A tryptophan set in a helix, with glutamates clustered beside it, was the most distinctive residue of the site studied here. It belonged to a bacterial YCII-related domain-containing protein, the target for a nanobody of 112 residues. None of the nanobodies was made or assayed, so every structure and every effect on binding is a computed prediction.

Target sequence: MRFMVIVKATQASEAGEMPSEELLAAMGRYNEELVKAGVMLAGEGLQPSAKGARVRFSGNARTVIDGPFAETRELIAGFWMFQVASLEEAIEWVKRCPNPFDGESEIEIRQVFEAEDFGEEFTPELREREERLRAELEKRN

Starting nanobody: EVQLVESGGGLVQAGGSLRLSCVASGIGSGLINMAWYRQPPGNERDWVATIADEFTLYADSVKGRFTVSRDNAKNTLYLQMNSLEPEDTATYYCWDNQRNIWGQGTLVTVSS

Computed backbone of the complex, before any changes:
Amino acid sequence: MRFMVIVKATQASEAGEMPSEELLAAMGRYNEELVKAGVMLAGEGLQPSAKGARVRFSGNARTVIDGPFAETRELIAGFWMFQVASLEEAIEWVKRCPNPFDGESEIEIRQVFEAEDFGEEFTPELREREERLRAELEKRN
Amino acid sequence: EVQLVESGGGLVQAGGSLRLSCVASGIGSGLINMAWYRQPPGNERDWVATIADEFTLYADSVKGRFTVSRDNAKNTLYLQMNSLEPEDTATYYCWDNQRNIWGQGTLVTVSS
């Protein structure tokens, strides 16, 4: 199973405050543990929402909404992609993470869809196309 | 080709102990991240314990009763199960995280 592990934003991260050298070092050690354990498939930090946008879809309409966005706790400051076999195992790995911010913060864990999770509308032809695209992306890495 | 074979399951009375083994064959680069999972009869597979690099992790339901360990020289993963309860009744599987490979399982039955 794959899990998206989402670092929730704070007021500080949305204001562009940088982590301390000590926190960056602790996060680096945590990332090394994840890599050595084969748990981390990907991981990145994100810029504040002020540097982002949303595209809202309504029928044929496409509306651009520039950042920053409200509801800071619903925003994202970073993520990992984990390879584990259960949510409970993913949670225990996440508990080892240093607190990503000063004060209270949250990490949200969400399971990623796999091909077998889709119904009959995900035909063999559609699966084959998806597999070709994934293979091409892997070659570029 | 890597294969995982569990052994050591059986019938035990509540309060008893068992030690499970998982022998890996066809290993080229060793065992870095290994886990025990269990599937109770008629239920989904539950995580039990993980040993990865220098770390061990346990499900709350088994913490303090179960111990995961490994012997890299023998390519073998162990699960020591103490103070067994009827709810520990399940088929126990080992899992190799890096290769995404499961063993065939070993049945543990805990009678009251």

Residues are numbered sequentially along each chain, not by an antibody scheme. The target's tryptophan, W93, shared its helix with E88, E89, E92 and R96. The site also took in E33, K36 and A37 from a second helix, the loop residues G38 and V39, and a stretch from Q83 to S86. In the starting model, the nanobody's CDR2 lay across the helices and its CDR3 met Q83 to A85, while its framework residues Y37 and W47 covered the target from A85 to E92. Each round made one mutation in the incumbent, the best design up to that point, and was judged against it.

## Round 1: A52G

The nanobody's A52, in CDR2, rested against the target's A37 and W93. With glycine in its place, computed binding went down sharply, and the complex could no longer be modelled reliably. The alanine's methyl group probably filled a small hydrophobic space between those target residues, and glycine may also have loosened the loop. The starting design remained the incumbent.

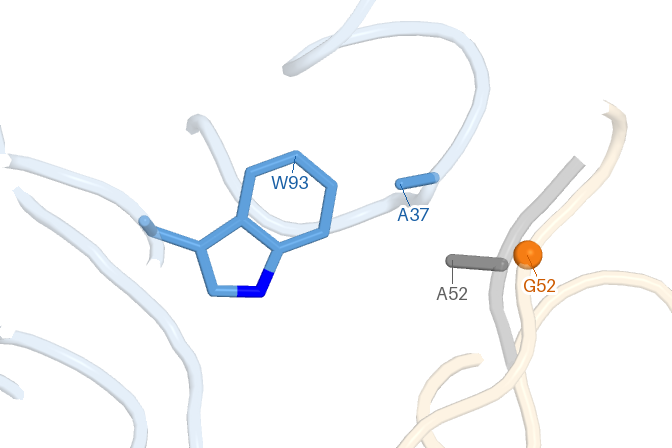
A52G beside the target's A37 and W93, with the old side chain in gray, the new one in orange and target residues in blue. Dashes in these pictures mark polar contacts in a single prediction; the text follows the consensus of the predictions, so the two can differ.

## Round 2: N97T

In CDR3, N97 made a hydrogen bond to the backbone of the target's Q83. Exchanging it for threonine left computed binding about level. T97 only grazed the target's A37, G38, V39 and Q83, but the nanobody's Y37 gained a hydrogen bond to the backbone of the target's A85, which may have offset the loss. The mutation was not kept.

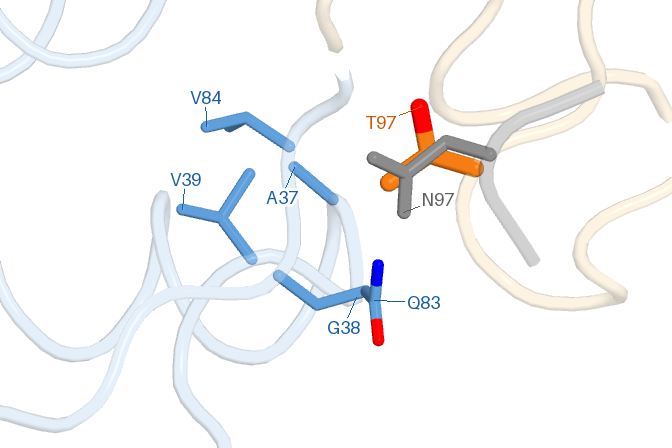
N97T with the target's A37, G38, V39, Q83 and V84.

## Round 3: A59K

A59, in CDR2, made only glancing contact with the target's E88. When it became lysine, computed binding went up. K59 lay along E88 and formed a salt bridge with it, suggesting that a long, positive side chain could use a charge that alanine left unpaired. This apparently outweighed a new, potentially repulsive approach of the nanobody's D46 to the same glutamate. The A59K design became the incumbent.

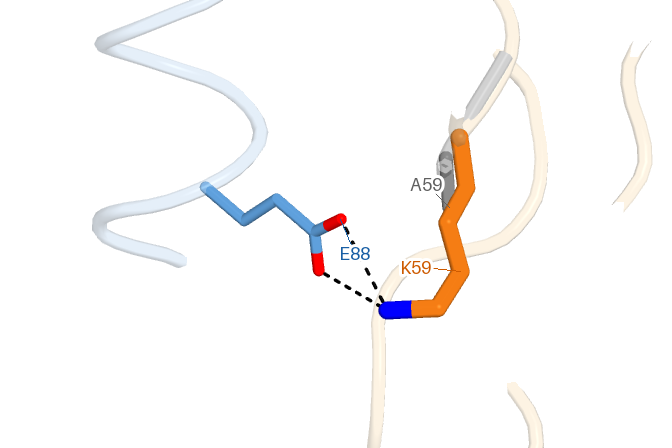
A59K with the target's E88.

## Round 4: N100K

The next mutation put lysine at N100, a CDR3 residue with no consistent contact to the target. Computed binding went up, and N100K was carried forward with A59K. K100 merely brushed the target's Q83. Elsewhere, the nanobody's T50 settled against the target's E89, while its W95 lost contact with the target's V84. These shifts did not clearly explain the gain, although extra positive charge may have suited so acidic a site.

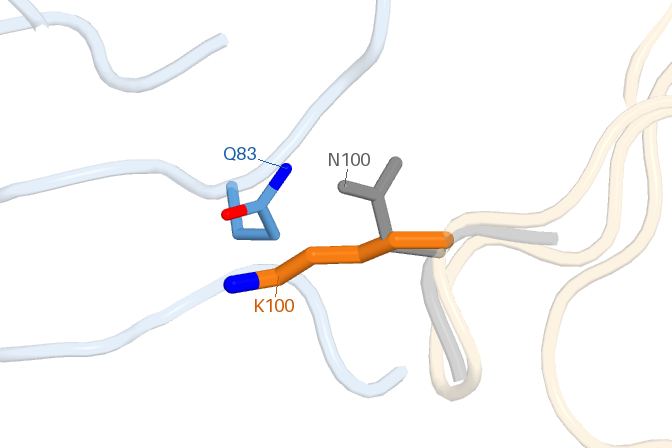
N100K with the target's Q83.

## Round 5: K59S

The nanobody's K59, which held the salt bridge to the target's E88, was changed to serine. Computed binding went down a long way. S59 hardly reached E88, and new contacts from the nanobody's F55 to the target's R96, and from its K63 to the target's E92, did not compensate. Serine, like the original alanine, is short and uncharged, so both results pointed to the value of the lysine's reach and charge. K59 stayed.

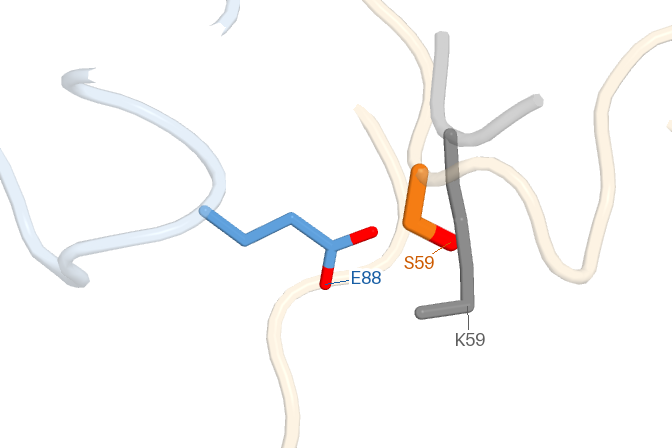
K59S with the target's E88.

## Round 6: N97T

Threonine was tried again at position 97, now in the design carrying both new lysines, where N97 lay against the target's Q83 and hydrogen-bonded to its backbone. This time computed binding went down, and the mutation was rejected.

T97 again only skimmed the target's A37 to V39 and Q83. The nanobody gained contacts elsewhere, including a hydrogen bond from its Q98 to the backbone of the target's K36, but its T50 no longer nestled against the target's E89, and its A52 came away from the target's A37. The compensating bond of round 2 was not gained here, which may explain why the same mutation fared differently in a new background.

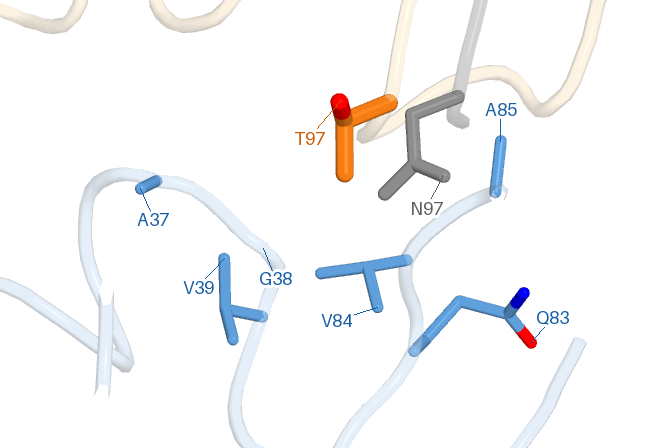
N97T with the target's A37, G38, V39, Q83, V84 and A85.

## Round 7: T50L

T50, in CDR2, sat against the target's E89 and hydrogen-bonded to it. Leucine at this position sent computed binding steeply down. L50 touched the target's E89 and W93, and the nanobody's F55 reached the target's R96, but the hydrogen bond was gone. Replacing a hydroxyl partner with a larger hydrocarbon group next to a carboxylate probably cost more than the added contact returned. T50 was retained.

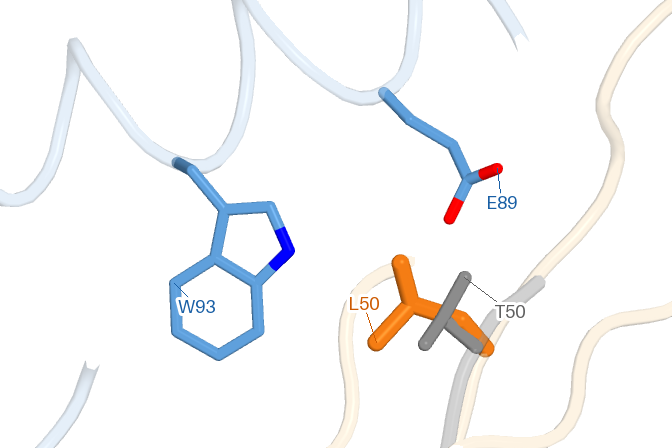
T50L with the target's E89 and W93.

## Round 8: L57Y

The CDR2 residue L57 lay against the target's E92 and W93. On its mutation to tyrosine, computed binding went down heavily, and no dependable binding arrangement emerged. There were thus no new contacts to interpret, but a long, rigid ring may not have fitted where leucine met the helix. The incumbent stood.

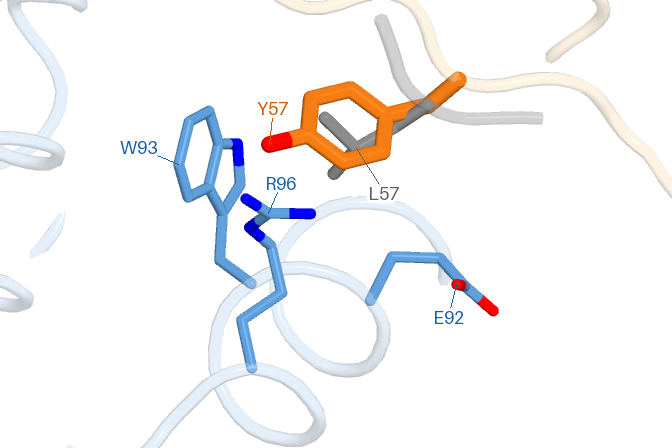
L57Y with the target's E92, W93 and R96.

## Round 9: T50W

Tryptophan was placed at the nanobody's position 50, where threonine touched and hydrogen-bonded to the target's E89. Computed binding went down by a wide margin, and the nanobody's placement became uncertain. Taken with T50L, this suggested a confined position suited to a small hydrogen-bond donor. Tryptophan can donate a hydrogen bond, but its bulk probably prevented a fit, and it was discarded.

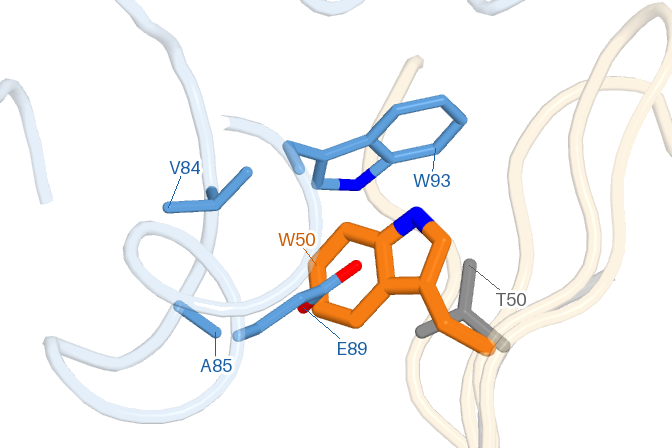
T50W, laid onto the earlier design's pose, with the target's V84, A85, E89 and W93.

## Round 10: Y58F

Y58, in CDR2, had no lasting contact with the target. Removing its hydroxyl to give phenylalanine made essentially no difference to computed binding. F58 had at most a fleeting contact with the target's E92, consistent with a side chain that contributed little to the interface. The incumbent kept its tyrosine.

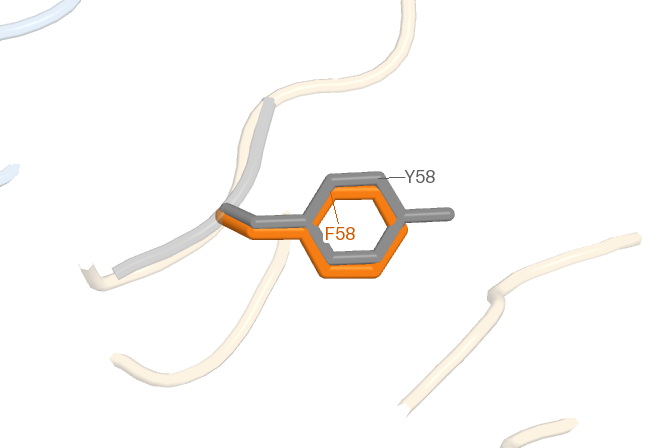
Y58F, with no target residue close enough to be drawn.

## Round 11: N97H

Histidine replaced the nanobody's N97, the residue bonded to the backbone of the target's Q83. Computed binding went down markedly, and the mutation was dropped. H97 touched the target's G38 and Q83 but directed its hydrogen bond to the backbone of G38 instead. Meanwhile the nanobody's Y37 lost all its interactions with the target's S86, and its K63 paired with the target's E92 while nearing the like charge of K95. The larger ring seemed to have shifted the nanobody enough to disturb its framework contacts.

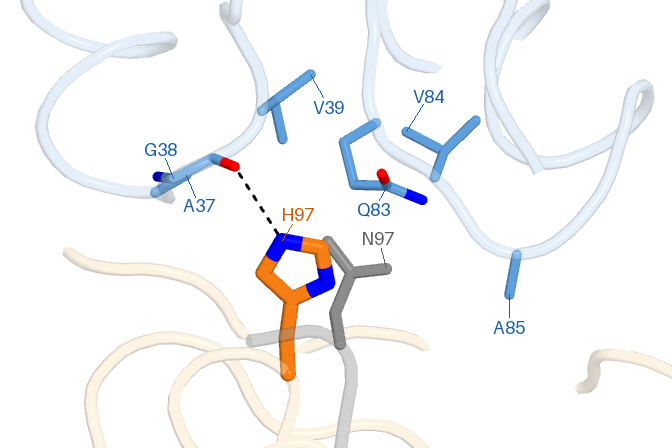
N97H with the target's A37, G38, V39, Q83, V84 and A85.

## Round 12: N97G

Glycine at the nanobody's position 97 removed the side chain that met the target's Q83. Computed binding went down. G97 made only faint contact with the target's A37 and G38. The nanobody gained contacts around the target's K36 and A37, including a salt bridge from its D53 to K36, but its T50, A52 and L57 lost close contact with the target's E89, A37 and W93, respectively. None of the replacements had preserved the bond to Q83, which suggested that asparagine had the length and polarity to help seat the nanobody. N97 stayed.

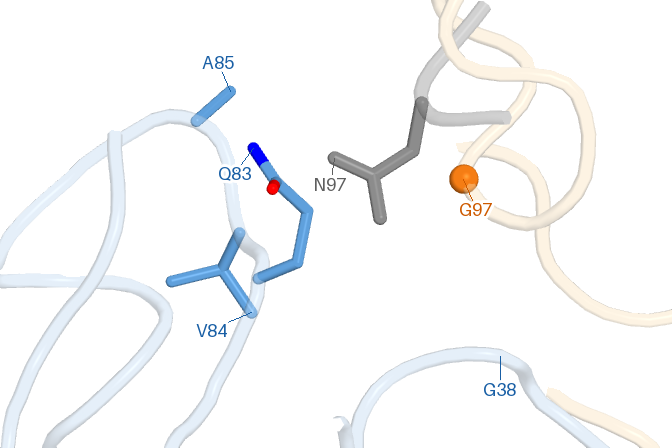
N97G with the target's G38, Q83, V84 and A85.

## Round 13: F55S

In the incumbent, the CDR2 residue F55 leaned on the target's E33 and W93. With serine there, computed binding went up. S55 kept contact with W93 and formed a hydrogen bond to E33. A small hydroxyl probably suited that carboxylate better than a nonpolar ring, even with a tryptophan nearby. F55S joined the two lysines in the new incumbent.

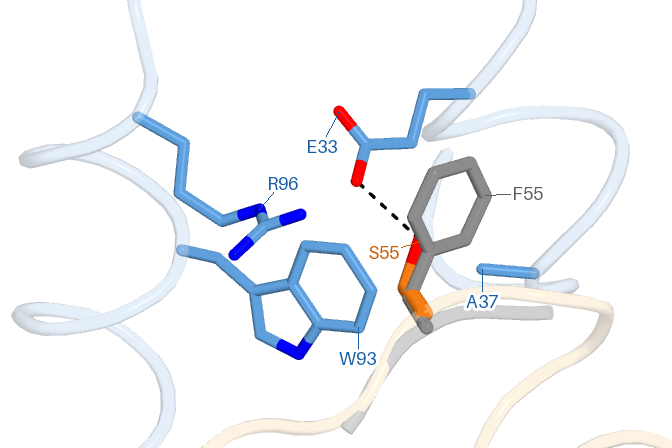
F55S with the target's E33, A37, W93 and R96.

## Round 14: A52V

The nanobody's A52, still against the target's A37 and W93, was enlarged to valine. Computed binding went far down. V52 touched the same target residues, but the nanobody's D53, S55 and N97 lost close contact with the target's K36, W93 and Q83, respectively. The branched side chain may have propped the surfaces apart. Together with the glycine result, this implied room for about one methyl group, and alanine was retained.

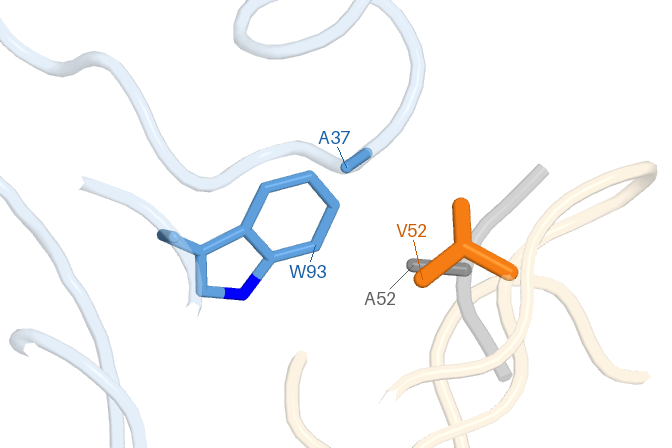
A52V with the target's A37 and W93.

## Round 15: L57Y

Tyrosine was revisited at the nanobody's position 57, where leucine now contacted the target's R96 as well as E92 and W93. Computed binding again went down sharply, with no trustworthy model of the complex. Shrinking nearby residue 55 had apparently not made the ring any easier to accommodate, and L57 stayed.

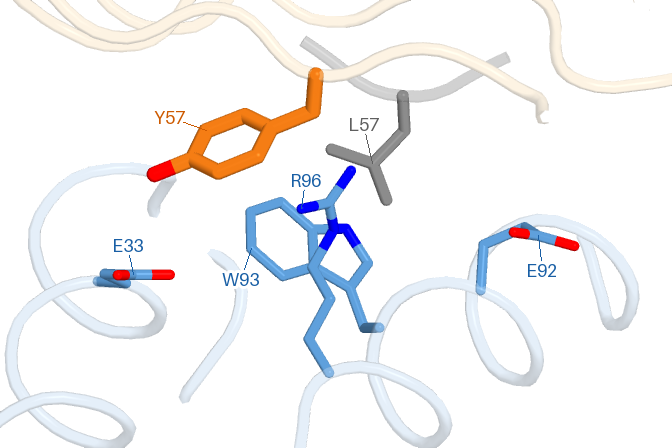
L57Y with the target's E33, E92, W93 and R96.

## Round 16: D53L

D53, in CDR2, rested against the target's K36 and was changed to leucine. Computed binding went down. L53 scarcely met K36, which instead formed a salt bridge with the nanobody's E54. The nanobody's S55 and K59 also drew against the target's E33 and E88, respectively. These gains left the decline only partly explained, though an acidic residue plausibly suited the lysine's surroundings better than a hydrophobic one. The mutation was not adopted.

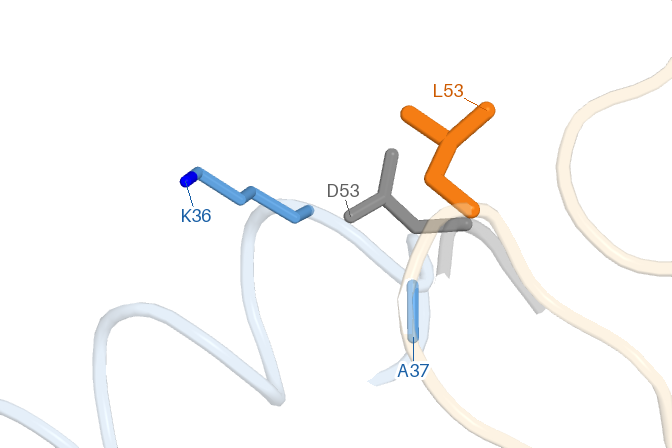
D53L with the target's K36 and A37.

## What the predictions favored

The best design was the incumbent from round 13, carrying F55S, A59K and N100K. Its computed binding had gone up greatly from the start, and its interface was predicted with confidence.

Final nanobody: EVQLVESGGGLVQAGGSLRLSCVASGIGSGLINMAWYRQPPGNERDWVATIADESTLYKDSVKGRFTVSRDNAKNTLYLQMNSLEPEDTATYYCWDNQRKIWGQGTLVTVSS

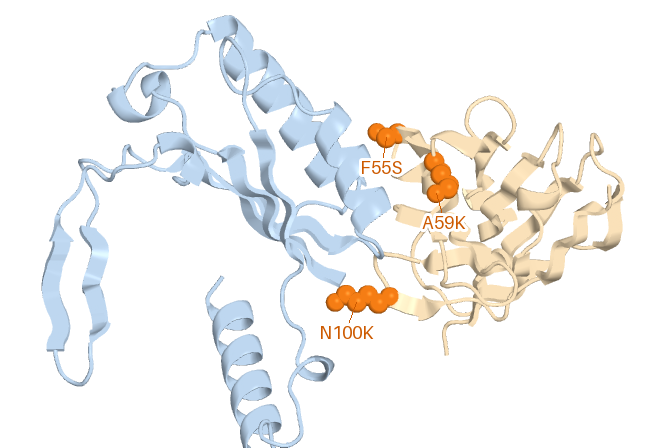
The final complex, with the target in pale blue, the nanobody in pale orange and the side chains that differ from the start as orange spheres.

Around the target's W93, the predictions favored a close fit of modest nonpolar side chains, with alanine at nanobody position 52 and leucine at 57. At the target's glutamates they favored polar partners: threonine at 50 for E89, serine at 55 for E33 and lysine at 59 for E88. Asparagine at 97 best served the backbone of the target's Q83, and aspartate was preferred to leucine at 53, beside the target's K36. Lysine at 100 helped for less certain reasons.

The nanobody's N33, Y37, W47, W95 and W102 completed the modelled interface, but they were never varied, nor was its D60, which remained near the like charge of the target's E92. Among the positions explored, the predictions argued against extra bulk at 50, 52, 57 and 97, against glycine at 52 and 97, and against giving up the polar partners of the target's glutamates.